# Substitutions in a minibinder against a sigma-70 region 4 domain protein

The starting design was an 80-residue minibinder that laid a four-stranded sheet against a mostly helical surface of its target, the RNA polymerase sigma factor 70 region 4 type 2 domain-containing protein of Micromonospora globispora.

Target sequence: MTYEEALDLLPVRYAQALHLRRLGCDEQAIAAELAVEPAAVGPMLQLAEAKLARLLAEPAEVAPSEGRGLQSPPEV

Starting binder: SEEERARLRAVAEARAREVLRANLSPEEFPDEDRFELYETEDGYFLADYEDEDKGFIYLIALSPNGEVIFSGLIEYPPAQ

On strand 1, binder Y38 lay against target L47, A50, K51 and R54, hydrogen bonding to K51. That lysine also formed salt bridges with binder E36, D48 and E50, and D48 hydrogen bonded to target Y14. Binder L46 and L59 covered target P43, M44, Q46 and L47, while binder F70 rested on target A39, A40 and P43. Binder I57, I74, E75 and Y76 gathered around target R13.

All structures and binding effects here were computed and would need testing at the bench. Each mutant was built from, and compared with, the best design so far, called the reference.

## E39S/E50V/F70Y

E39S/E50V/F70Y ranked higher than the start and became the reference. On strand 4, the added hydroxyl of Y70 allowed a hydrogen bond to target E37. V50, on strand 2, stayed against target P11 but gave up the salt bridge to K51, and binder E52 also reached P11. Position 39 made no lasting contact. The new hydrogen bond may have helped, although no substitution was isolated.

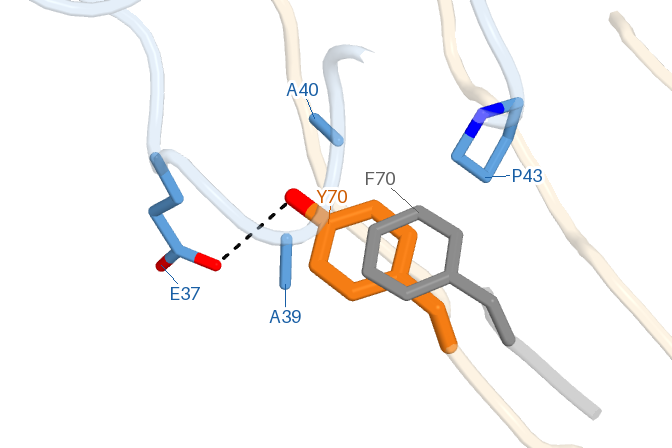
F70Y beside target E37, A39, A40 and P43, with the old side chain gray, the new one orange and target residues blue. In every panel, a dashed line is a polar contact in that particular model; only those that persist from model to model count as bonds in the text.

## T40R/I57M

Predicted affinity rose with T40R/I57M, and both were kept. On strand 1, threonine had only grazed target Q46, whereas the longer arginine hydrogen bonded to it. On strand 3, flexible M57 spanned target R13 and Y14, where the reference's isoleucine met only Y14. The binder also shifted, and its L37 backbone bonded to target R54.

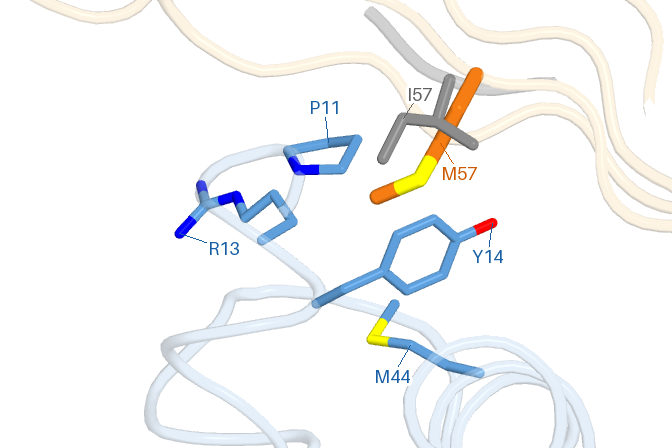
I57M with target P11, R13, Y14 and M44.

## E52D

E52D was predicted to be beneficial and was carried forward. This loop residue kept its contact with target P11 and its hydrogen bond to the V12 backbone, and now also nestled against V12. Binder V50 additionally reached target Y14. A side chain shorter by one methylene probably drew the loop closer.

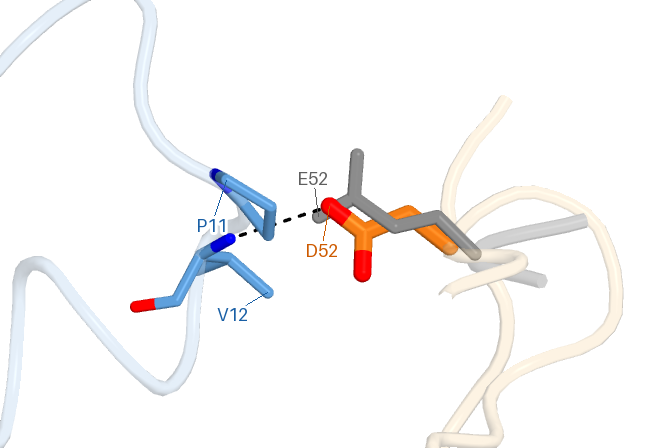
E52D beside target P11 and V12.

## L46F/D52F/Y70M

L46F/D52F/Y70M ranked far lower and was discarded. The larger F46, on strand 2, reached target P43, but F52 and M70 lost the hydrogen bonds to target V12 and E37, respectively. Binder Y38 also lost its bond to target K51. Extra nonpolar contact apparently could not replace these polar links.

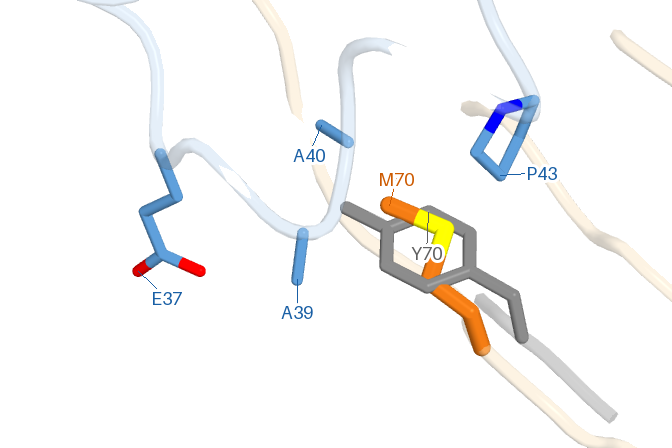
Y70M with target E37, A39, A40 and P43.

## Y38K/V50A/D52A

Predicted affinity fell steeply with Y38K/V50A/D52A, so the reference stood. The mutant could not be placed reliably, leaving only the old contacts as clues. Lysine would put a positive charge near target K51 and R54, while the alanines would reduce coverage of target P11 and remove the bond to V12.

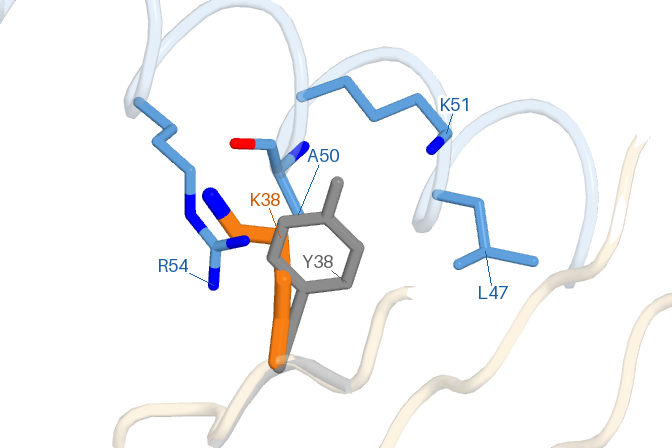
Y38K laid onto the reference pose, with target L47, A50, K51 and R54.

## L46V/A47Q/V50P

L46V/A47Q/V50P was predicted to be strongly deleterious and was dropped. All three lay in strand 2, and no dependable binding arrangement emerged. Proline lacks a backbone amide hydrogen and may have disturbed the sheet, while valine may have fallen short of target Q46 and L47. Binder A47 had only brushed target L47.

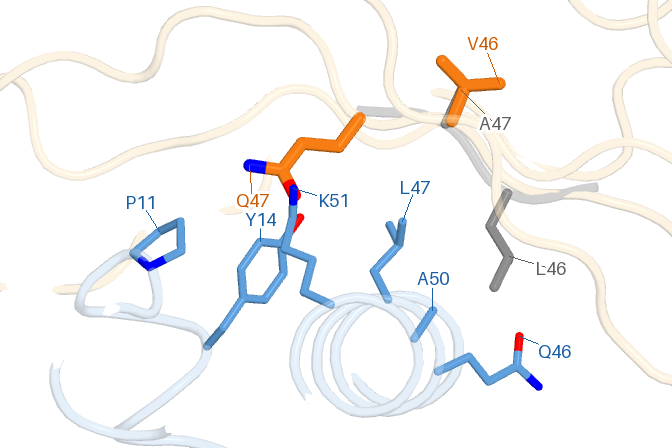
L46V and A47Q overlaid on the reference pose, with target P11, Y14, Q46, L47, A50 and K51.

## L37Q

L37Q ranked lower and was not kept. This strand 1 residue bonded to target R54 through its backbone both before and after. The losses lay elsewhere: binder R40 lost its bond to target Q46, and binder D52 and Y76 lost contact with target P11 and V12, respectively. Leucine may therefore have supported the interface indirectly.

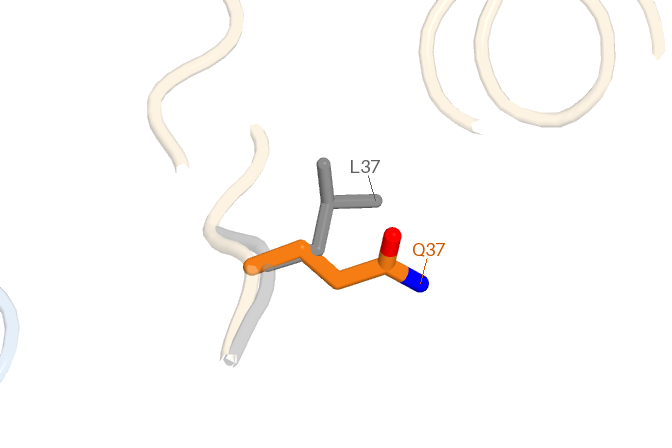
L37Q, with no target residue near enough to draw.

## E28R/E32P/Y38F

The modelled interface improved with E28R/E32P/Y38F, which became the reference. F38 kept the ring against target L47, A50, K51 and R54 without the hydrogen bond to K51, suggesting that the hydroxyl was dispensable. Loop positions 28 and 32 made no persistent contact, and the binder shifted. The contacts did not explain the gain.

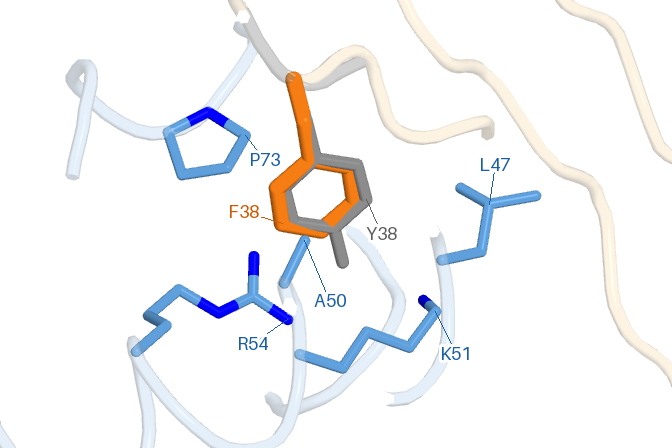
Y38F with the old binder laid onto the new pose, beside target L47, A50, K51, R54 and P73.

## E41P

E41P was predicted to be neutral, leaving the reference unchanged. Neither residue at this loop position steadily engaged the target. Neighbouring binder R40 lost its hydrogen bond to target Q46 at no evident cost, so that bond may have mattered little.

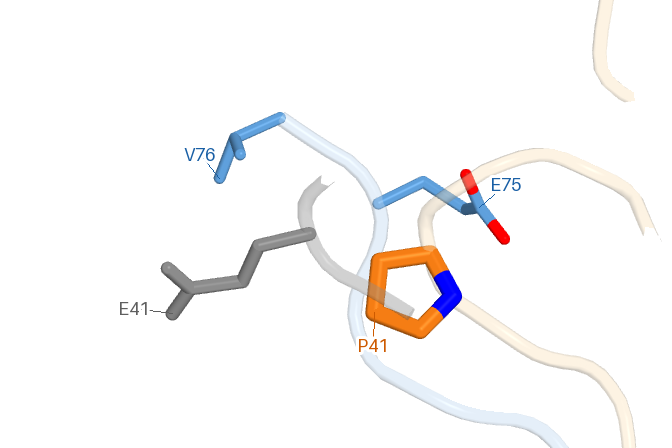
E41P with target E75 and V76.

## L46Q/L59R/I74V

Predicted affinity was far lower for L46Q/L59R/I74V, which was set aside. No trustworthy pose was found. The leucines had covered target Y14, M44, Q46 and L47, a largely nonpolar patch where burying an amide and a charge would probably be costly. Valine also shortened the side chain that had met target V36.

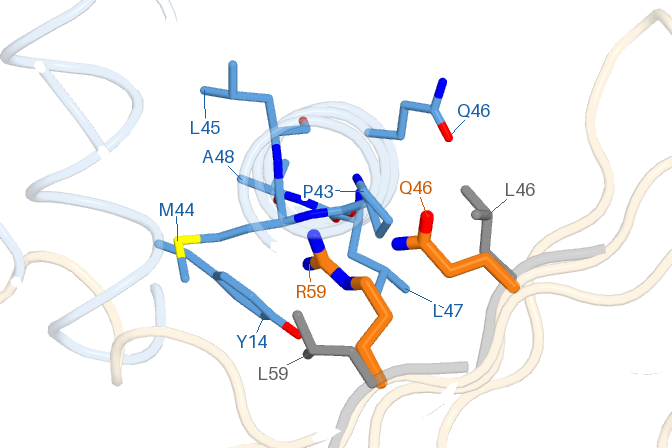
L59R and L46Q placed on the reference pose, with target Y14 and P43 through A48.

## D33S/S39A

D33S/S39A ranked lower and was discarded. Neither loop position 33 nor strand position 39 held a steady target contact before or after. The binder moved on the target, but the contacts offered no explanation.

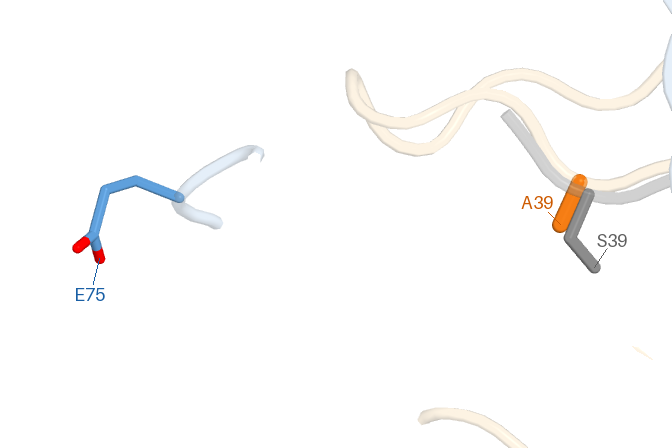
S39A with target E75.

## E36Q/Y70F/I74L

The modelled interface deteriorated sharply with E36Q/Y70F/I74L, and the reference was retained. Binder E36 had formed salt bridges with target K51 and R54, whereas neutral glutamine only hydrogen bonded to K51. F70 lost the bond to target E37. In the shifted pose, L74 added contact with target M44, but the polar losses plausibly outweighed it.

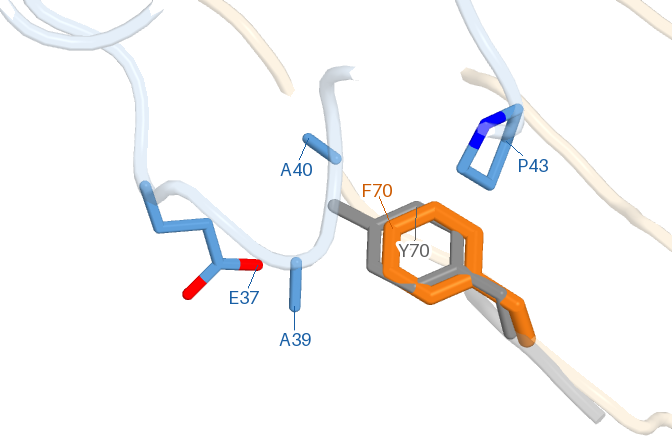
Y70F beside target E37, A39, A40 and P43.

## L59M/A61V

Predicted affinity was higher for L59M/A61V, and both strand 3 substitutions were adopted. M59 kept leucine's contacts with target Y14, M44 and L47 and extended to A40 and P43. V61 reached target P43, which alanine had not, and binder M57 gained target M44. Together they seemed to fill the nonpolar centre more completely.

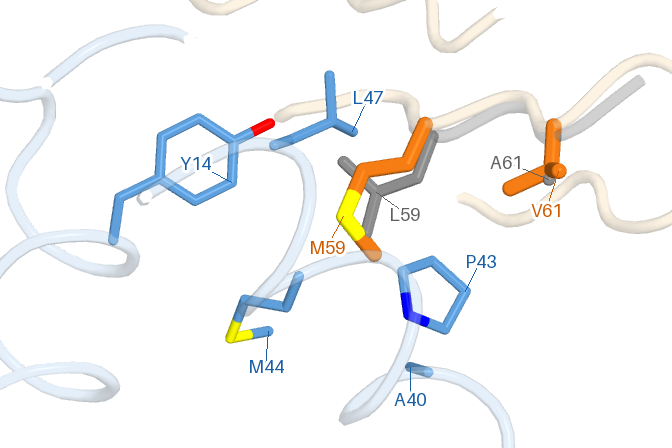
L59M and A61V with target Y14, A40, P43, M44 and L47.

## E36Q/F38Y/Y70I

E36Q/F38Y/Y70I ranked far lower and was dropped. Y38 regained its hydrogen bond to target K51, but Q36 lost the salt bridges to target K51 and R54. I70 lost the bond to target E37 and scarcely met A39 and P43. The binder shifted, taking its V50 and M59 off target Y14. Positions 36 and 70 had again changed together, so their effects could not be separated.

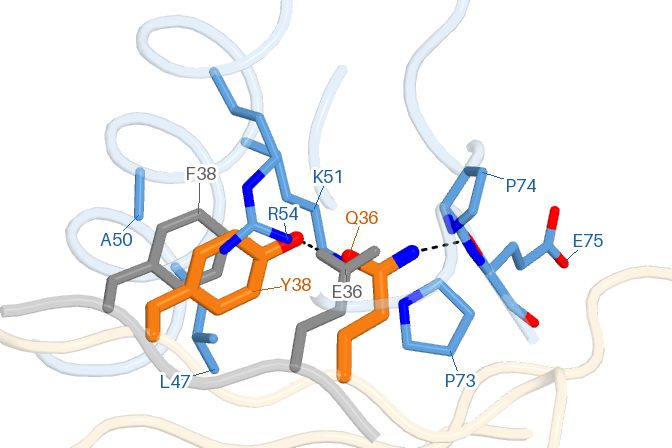
F38Y and E36Q with target L47, A50, K51, R54, P73, P74 and E75.

## D52F

D52F alone was predicted to be strongly deleterious and was rejected. The ring touched target L10 and P11 but could not hydrogen bond to the V12 backbone. The pose moved, and binder V50 and M57 lost target Y14 and M44, respectively. This suggested that aspartate anchored the loop, consistent with the earlier mutants that removed it.

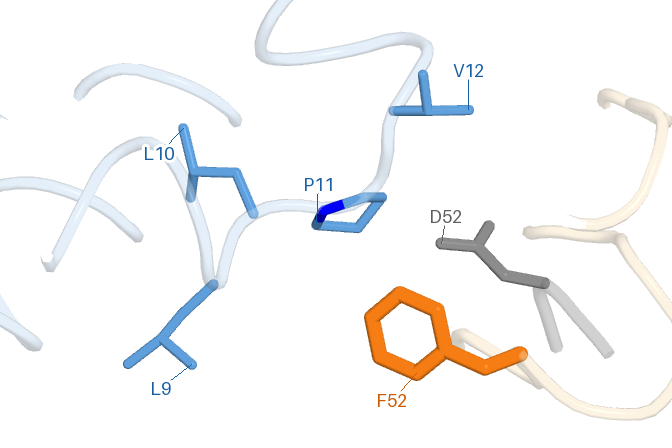
D52F beside target L9, L10, P11 and V12.

## R9A/F35L

Predicted affinity fell with R9A/F35L, so neither was kept. Binder R9, in helix 1, had skimmed target S72, and loop residue F35 had brushed target L70 and Q71. Those marginal contacts vanished, and binder M59 lost target Y14, so the cost may have been partly indirect.

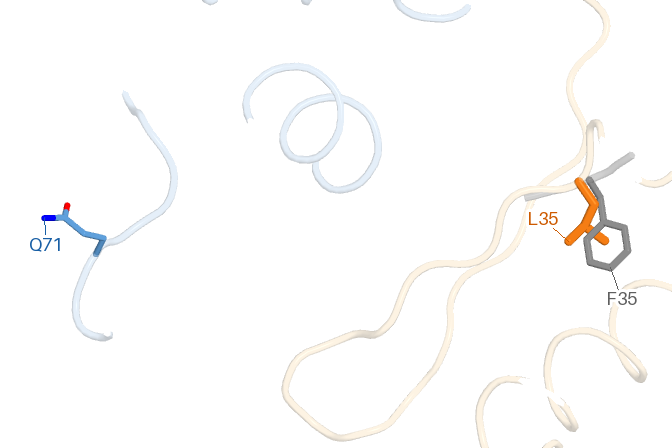
F35L with target Q71.

## The final design and what the target wants

The best design was the one reached with L59M/A61V. It carried E28R/E32P/Y38F/E39S/T40R/E50V/E52D/I57M/L59M/A61V/F70Y and ranked far higher than the start, with a confidently predicted interface.

Final binder: SEEERARLRAVAEARAREVLRANLSPERFPDPDRFELFSREDGYFLADYVDDDKGFMYMIVLSPNGEVIYSGLIEYPPAQ

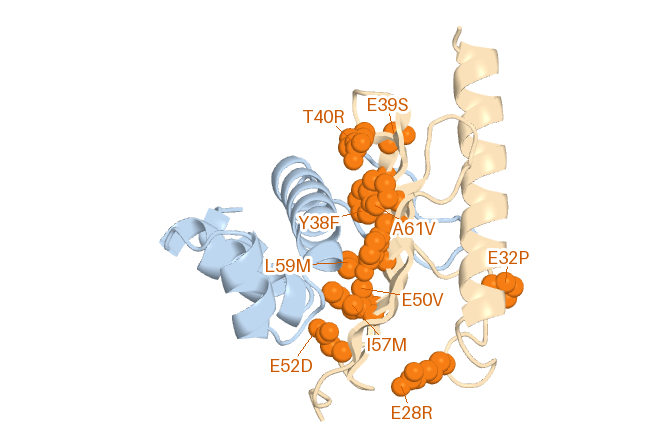
The final complex, with the target pale blue, the binder pale orange and side chains that differ from the start as orange spheres.

The predictions favored a nonpolar sheet face, with binder L46, M57, M59 and V61 covering target Y14, P43, M44 and L47. Beside it, they favored an aromatic ring at binder 38 against target L47 through R54, and accepted valine at binder 50 against target P11.

Around that centre, they favored polar anchors. The clearest, supported by single substitutions, was a short acidic side chain at binder 52 bonding to the target V12 backbone. Combined substitutions pointed to glutamate at binder 36 facing target K51 and R54, and tyrosine at binder 70 reaching target E37. Binder D48 linked target Y14 and K51 but was never varied.

The predictions argued against trading these anchors for nonpolar bulk and, less directly, against polar residues at binder 46 and 59, lysine at 38 or proline in strand 2. Even side chains with little target contact, such as binder L37, could not be assumed free to change.